The target is a BlaI/MecI/CopY family transcriptional regulator from an unclassified Nonomuraea.

Target sequence: MGEFGPLEQAVMECLWAASRPLLIRDVLEQVNHARERPLAYTTLQTVADRLARKALVTRSRVGTAIAYAPTRSREEHVLAVMLDALSDLPDRGPVLARFAESVDSEDAQRLLDALADRGASGPTRSEGPWQETSRD

Starting minibinder sequence: NLSDEALEAFERLEQLIEEELGQEDVFIFGRYALEMLEGAYEGDKEEMREYREEFLEEAKDKMSPKIREAFEKLVEIAEKLANQ

The two are predicted to dock like this:
């Protein structure tokens, strides 16, 4: 349901793990390393270009080649998915309570610390989710 | 599972196109078949139909019986996947 297909997921995982934009040949090498049957260069190029059309990756020129990088960090992407799922609920309370019960104690403590800091830094912004300052 | 079957069906189709027609046609035809499959993961049946038709139109006079059979197998699996 609107999620990544397995090839899209594989490409995104490679791009999120990288410290810099990757060429398709770099992605191909990483993806095929673990595969018994290697994928074609053009297959990964098509997937990456589809992700670019969805604004999930950006394209840039490096010499004569095209490099790909994720539009958002993995963390920002996961956050967007979580917030989108919550926005469909008429009452978020029960889901948030169950989430709090389900997280392990370390993550619960991280969340508590973050909420405490939020009180010191200010509450949720009133503007849309795509402000430039929220990406960094 | 259906996701793995669909990917295997696509890889078989891609291999046949490369062997019979060459790498250039893998980019042209394989692209449309892959886009159809990606539409199936999203449940976008209109996108699936559009890319299926693009594949058939572009491959019209180049499609061997083996390529046709492989493509129809992919379509069958993709339709099941989209209906999950």
């Amino acid at each position: 349901m609107g999620e990544f297909g397995p090839l899209e997921q594989a490409v995104m995982e490679c791009l999120w793990a990288a410290s810099r934009p990757l060429l398709i040949r770099d992605v191909l090498e990483q993806v095929n390393h673990a595969r018994e049957r290697p994928l074609a260069y053009t297959t990964l190029q098509t997937v990456a270009d589809r992700l670019a059309r969805k604004a999930l990756v950006t394209r840039s020129r490096v010499g004569t080649a095209i490099a790909y990088a994720p539009t958002r960090s993995r963390e920002e992407h996961v956050l967007a998915v979580m917030l989108d799922a919550l926005s469909d609920l008429p009452d978020r309370g029960p889901v948030l309570a169950r989430f709090a019960e389900s997280v392990d104690s370390e993550d619960a403590q991280r969340l508590l610390d973050a909420l405490a800091d939020r009180g010191a830094s200010g509450p949720t912004r009133s503007e849309g989710p795509w402000q430039e300052t929220s990406r960094d | 599972n259906l996701s793995d079957e669909a990917l295997e069906a696509f890889e078989r189709l891609e291999q046949l196109i490369e062997e019979e027609l060459g790498q250039e046609d893998v980019f042209i035809f394989g692209r449309y078949a892959l886009e159809m499959l990606e539409g199936a993961y999203e449940g976008d049946k209109e996108e699936m139909r559009e890319y299926r038709e693009e594949f058939l139109e572009e491959a019209k006079d180049k499609m061997s019986p083996k390529i046709r059979e492989a493509f129809e197998k992919l379509v069958e699996i993709a339709e099941k996947l989209a209906n999950q």

All structures and effects on binding described here are computed estimates that have not been tested by experiment.

The first mutant changes binder Glu35 to Asp. Glu35, in helix 2, rests against target Thr46 and forms salt bridges with target Arg50 and Arg53. Relative to the parent sequence, the mutation is predicted to weaken the association greatly, and it is dropped. The model cannot place this binder with confidence, so its contacts are unknown. Asp keeps the charge but is a methylene shorter, which suggests that reach matters here.

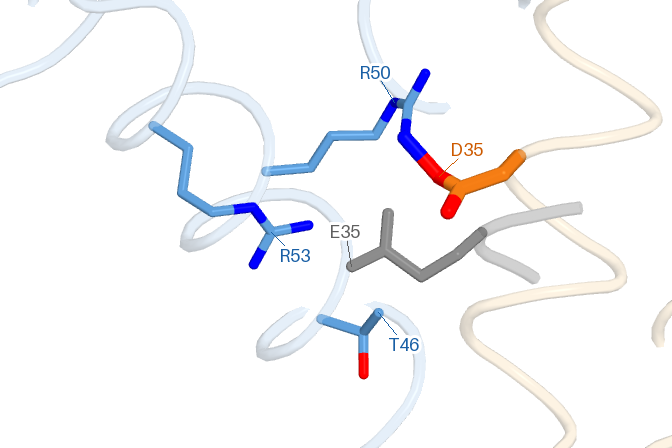
Binder Glu35 to Asp beside target Thr46, Arg50 and Arg53, with the old side chain gray, the new one orange and target residues blue. Dashes in these pictures mark polar contacts in a single prediction; a bond that most other predictions lack is treated as absent in the text.

In helix 1, the next mutant combines Leu7 to Phe with Phe10 to Met. Binder Leu7 lies against the target's own Leu7, while Phe10 only grazes target Thr43. Carrying both mutations, the modeled complex appears far less stable than the parent's, and neither is kept. No reliable pose emerges. An aromatic ring may fit poorly where the leucines meet, but the loss of Phe10 could equally be responsible.

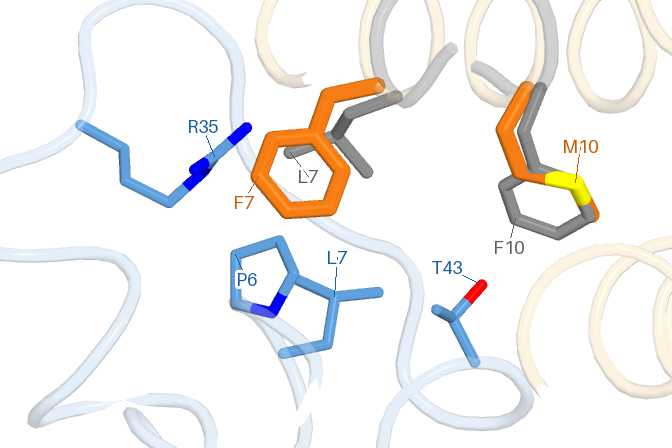
Leu7 to Phe and Phe10 to Met, laid onto the parent's pose near target Pro6, Leu7, Arg35 and Thr43.

Glu35 to Asp is then paired with Tyr51 to Phe. Glu35 bridges target Arg50 and Arg53, and binder Tyr51, in helix 3, brushes Arg53. When these mutations are introduced, the predicted complex is much weaker, and the parent stays. The binding mode is again uncertain. Asp35 alone already carries a large penalty, so little can be learned about removing the tyrosine hydroxyl.

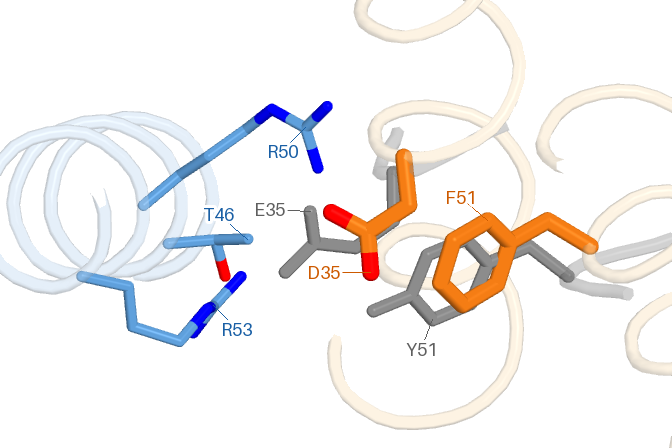
Glu35 to Asp and Tyr51 to Phe, shown with target Thr46, Arg50 and Arg53.

Another mutant takes Glu35 to Arg, replacing the same partner of target Arg50 and Arg53. Relative to the parent sequence, this sharply weakens the computed association and is discarded. There is no trustworthy pose, but a positive side chain facing these arginines would probably be repelled. Taken with the Asp result, this suggests the position needs both the charge and the length of glutamate.

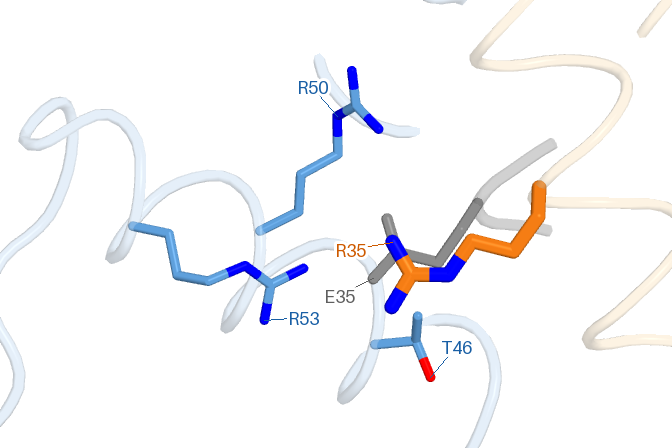
Glu35 to Arg next to target Thr46, Arg50 and Arg53.

Leu7 to Ile and Tyr51 to Asp come together, altering the binder's contact with target Leu7 and its glancing touch on target Arg53. With this pair, the predicted complex appears less stable than the parent's, and both are set aside. The model settles on no dependable arrangement. Beta-branched Ile may suit the helix or the contact less well than Leu, although the effect cannot be separated from that of Asp51.

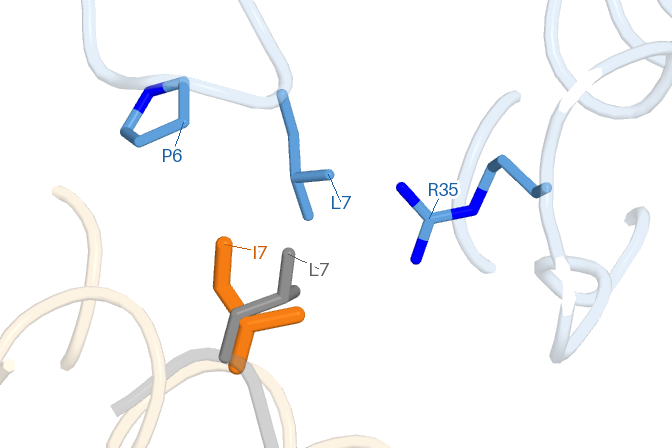
Leu7 to Ile near target Pro6, Leu7 and Arg35.

The following mutant joins Glu35 to Asp with Glu47 to Leu. Binder Glu47 sits in helix 3 and, like Glu35, forms a salt bridge with target Arg50. When both are introduced, the complex is predicted to be far weaker, so the starting sequence remains the parent. Its placement is unresolved. Leu cannot pair with arginine, but Asp35 is enough to account for the result, leaving the value of Glu47 open.

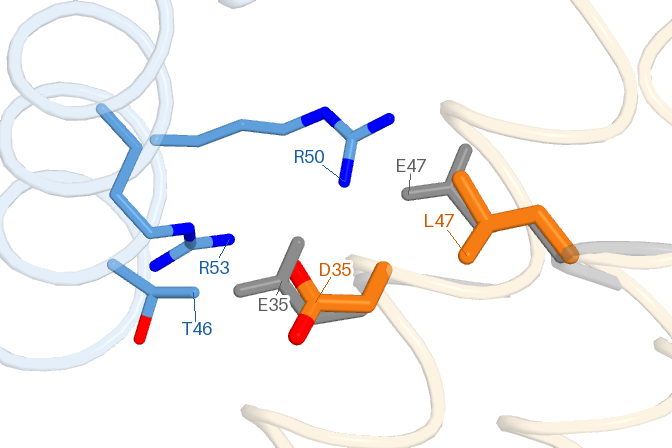
Glu35 to Asp and Glu47 to Leu, laid onto the parent's pose by target Thr46, Arg50 and Arg53.

In helix 2, one mutant changes Phe27 to Asp and Leu34 to Thr. Phe27 leans on target Thr42, and Leu34 on target Thr43 and Thr46. Relative to the parent sequence, the pair strengthens the predicted association, and this mutant becomes the new parent. Asp27 stays against Thr42 and adds a hydrogen bond to it, while Thr34 touches target Leu7 and Thr46. Binder Phe10 gains contact with target Leu7 and Leu39, though binder Arg12 comes near the like charge of target Arg37. Smaller, polar side chains may sit better on this threonine-rich surface, but this mutant cannot apportion the credit.

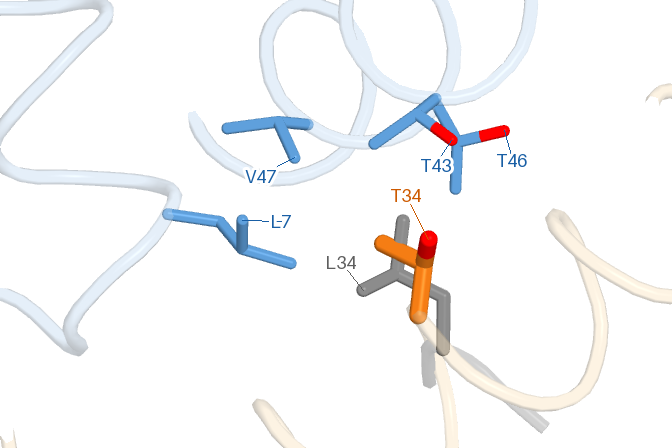
Leu34 to Thr among target Leu7, Thr43, Thr46 and Val47.

Asp27 to Lys reverses the charge of the residue now hydrogen-bonded to target Thr42. Carrying Lys27, the modeled complex appears about as stable as the parent's, and Asp is retained. Lys still lies against Thr42 without the hydrogen bond, and binder Glu11 gains packing against target Arg35. Neither the negative charge nor that bond seems essential at position 27.

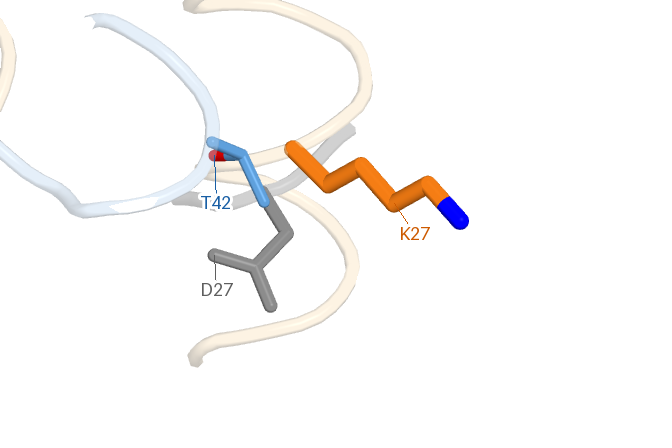
Asp27 to Lys beside target Thr42.

Tyr41 to Asp alters a helix 2 residue that covers target Phe4, Gly5 and Pro6 and hydrogen-bonds to the backbone of target Gly2. When it is introduced, the computed complex is much weaker, and the mutation is rejected. No convincing pose is found. A flat ring suits the exposed backbone of glycine and the ring of proline, and a short carboxylate probably cannot replace that cover.

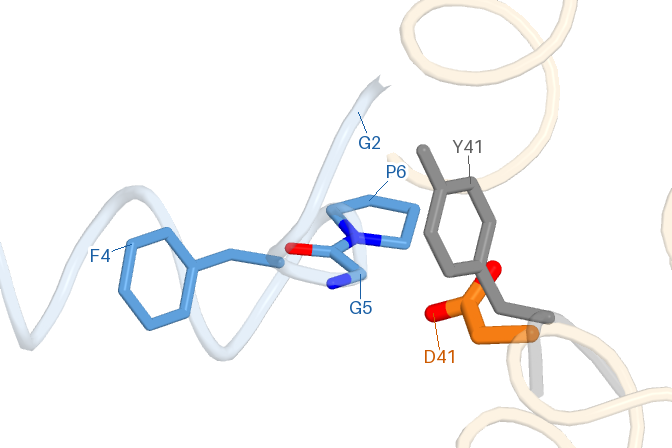
Tyr41 to Asp, laid onto the parent's pose near target Gly2, Phe4, Gly5 and Pro6.

Next, binder Glu38 changes to Leu. This helix 2 glutamate touches target Gly5, Leu7, Glu8 and Arg50 and hydrogen-bonds to the Leu7 backbone, but its charge lies close to that of target Glu8. Relative to the parent sequence, Leu38 is predicted to strengthen the association and is carried forward. It nestles against target Val47 and Arg50. Removing the repulsion and adding a nonpolar contact apparently outweigh the lost hydrogen bond. The gain comes even though binder Phe10 loses touch with target Leu7 and Leu39, and binder Gln15 with target Arg37.

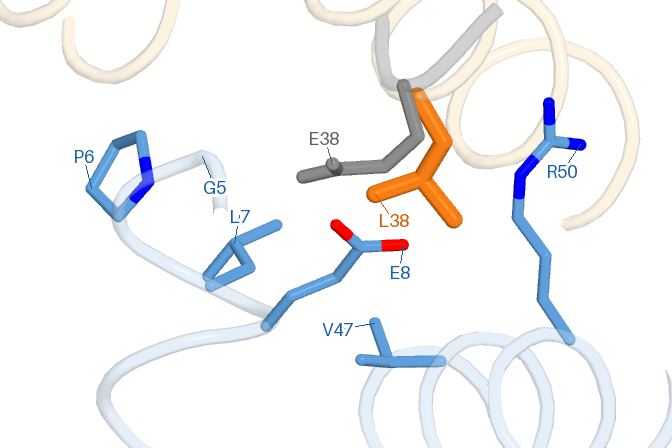
Glu38 to Leu amid target Gly5, Leu7, Glu8, Val47 and Arg50.

Thr34 to Leu restores the original residue at a binder position that now touches target Thr46. Carrying it, the predicted complex appears less stable than the parent's, so Thr stays. Leu reaches both target Thr43 and Thr46, yet other contacts disappear: binder Phe10 leaves Thr43, and the hydrogen bonds from binder Glu14 to the target Ala40 backbone and from Asp27 to target Thr42 are lost. The larger side chain may hold its neighbors away from the surface. This isolates a preference for Thr34, at least in the present background.

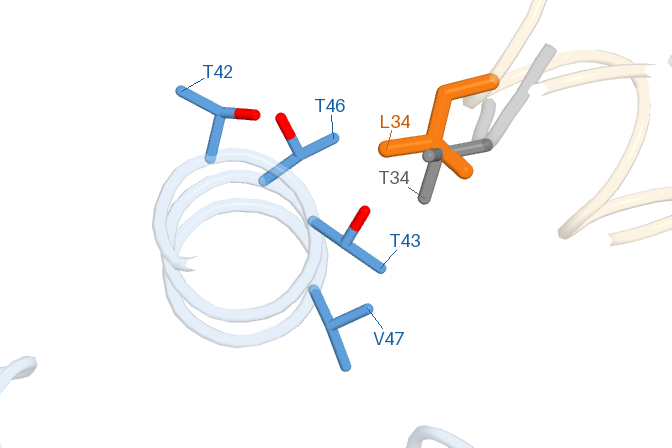
Thr34 to Leu with target Thr42, Thr43, Thr46 and Val47.

Back in helix 1, Glu11 to Arg replaces the binder's salt-bridge partner for target Arg35. When this mutation is introduced, the modeled complex is weaker, and Glu is kept. Arg11 lies along target Arg37 and Leu39 but brings its positive charge near Arg35. The added packing seems too little to pay for turning an attraction into a repulsion.

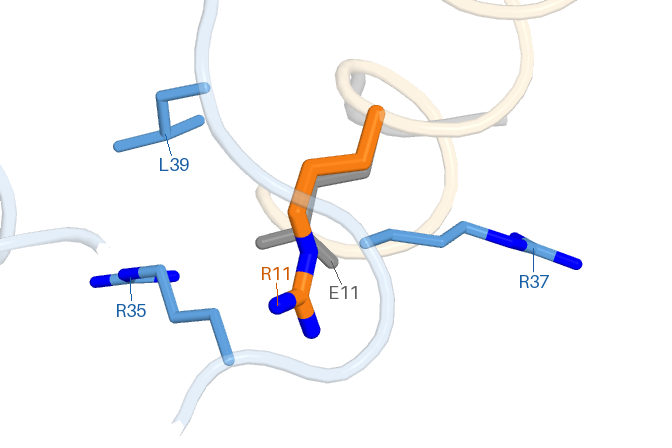
Glu11 to Arg near target Arg35, Arg37 and Leu39.

Val26 to Thr changes a binder helix 2 residue that only skims target Ala40 and Thr42. Relative to the parent sequence, it leaves the predicted association essentially unaltered and is not adopted. Thr26 keeps a faint contact with Ala40. The two side chains have similar shapes, and a hydroxyl probably matters little this far toward the rim.

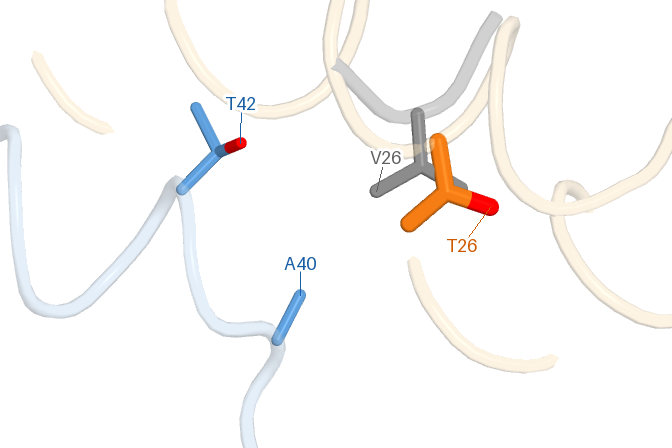
Val26 to Thr by target Ala40 and Thr42.

Binder Glu42 is then changed to Arg. This helix 2 residue forms salt bridges with target Arg50 and Lys54 while sitting near the like charge of target Glu8. Carrying Arg42, the computed complex appears far less stable, and the parent is unchanged. The arginine touches Lys54 but puts positive charge beside both former partners. These basic residues seem to count for much more here than the nearby Glu8.

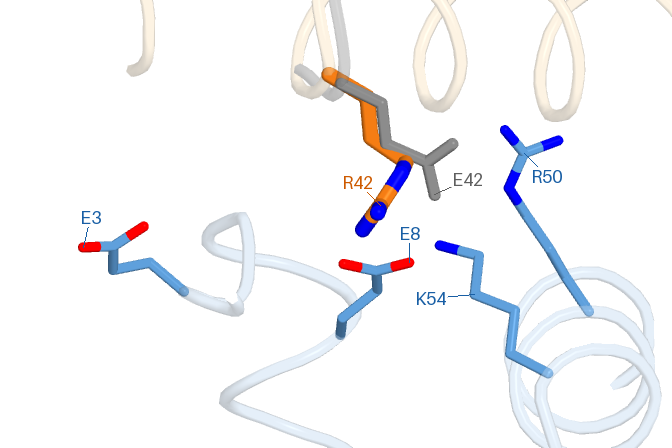
Glu42 to Arg with target Glu3, Glu8, Arg50 and Lys54.

The binder's own Glu8, in helix 1, makes only fleeting contact with target Arg37, and a further mutant changes it to Asp. When this is introduced, the predicted complex is practically no different, and Glu8 remains. Asp makes the same marginal contact. Shortening an acid is probably harmless here because, unlike Glu35, it has no salt bridge with the target to maintain.

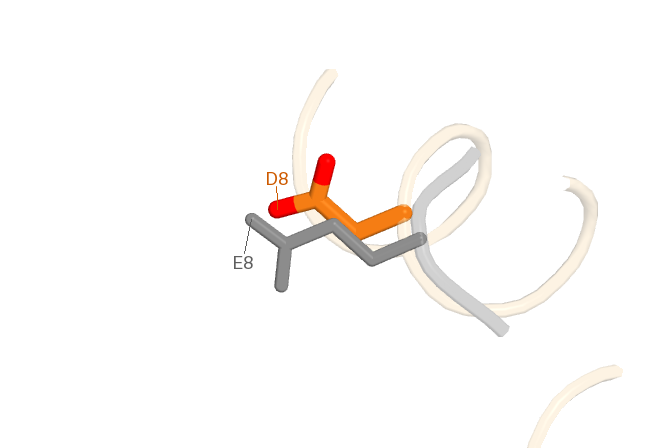
Binder Glu8 to Asp, with no target residue near enough to be drawn.

Gly30 to Ile adds a side chain at a binder helix 2 position with no consistent target contact. Relative to the parent sequence, it strengthens the modeled association and is kept. Ile30 settles onto target Thr42 and Thr43, and binder Glu14 gains contact with target Leu39. Asp27 gives up its packing on Thr42 but keeps the hydrogen bond. Ile probably fills vacant space over the threonines, and replacing glycine may also steady the helix.

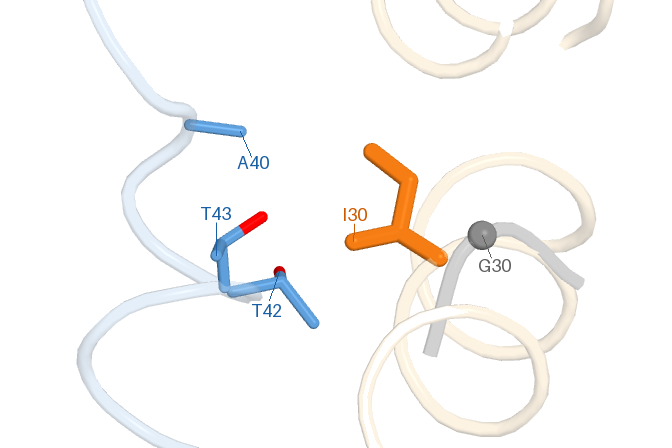
Gly30 to Ile beside target Ala40, Thr42 and Thr43.

The best design overall carries Phe27 to Asp, Gly30 to Ile, Leu34 to Thr and Glu38 to Leu. It is predicted to bind far better than the starting design, and its interface is modeled with confidence.

Final sequence: NLSDEALEAFERLEQLIEEELGQEDVDIFIRYATEMLLGAYEGDKEEMREYREEFLEEAKDKMSPKIREAFEKLVEIAEKLANQ

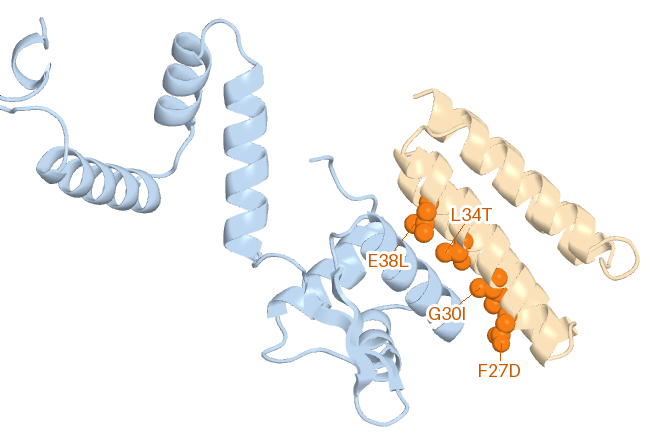
The final complex, with the target pale blue, the binder pale orange and the side chains that differ from the start as orange spheres.

Against this target, the predictions favor acidic side chains facing the basic residues, with closely fitted packing between them. Binder Glu35 pairs with target Arg50 and Arg53, Glu42 with Arg50 and Lys54, and Glu11 with Arg35. Arginine is disfavored at each of these binder positions, and even shortening Glu35 to Asp is costly. Binder Glu47 also pairs with Arg50, and Glu14 hydrogen-bonds to target Thr43 and the Ala40 backbone, though neither is tested alone.

Along binder helix 2, the models favor nonpolar Ile30 over target Thr42 and Thr43, compact Thr34 against Thr46, nonpolar Leu38 by Val47 and Arg50, and the ring of Tyr41 over Gly5 and Pro6. They disfavor glycine at 30, the bulkier Leu at 34, an acid at 38 next to target Glu8, and Asp at 41. Binder Leu7 and Phe10 are reasonable to keep, although the evidence comes only from double mutants. Binder positions 8, 26 and 27 tolerate the substitutions tried and appear to offer the most freedom.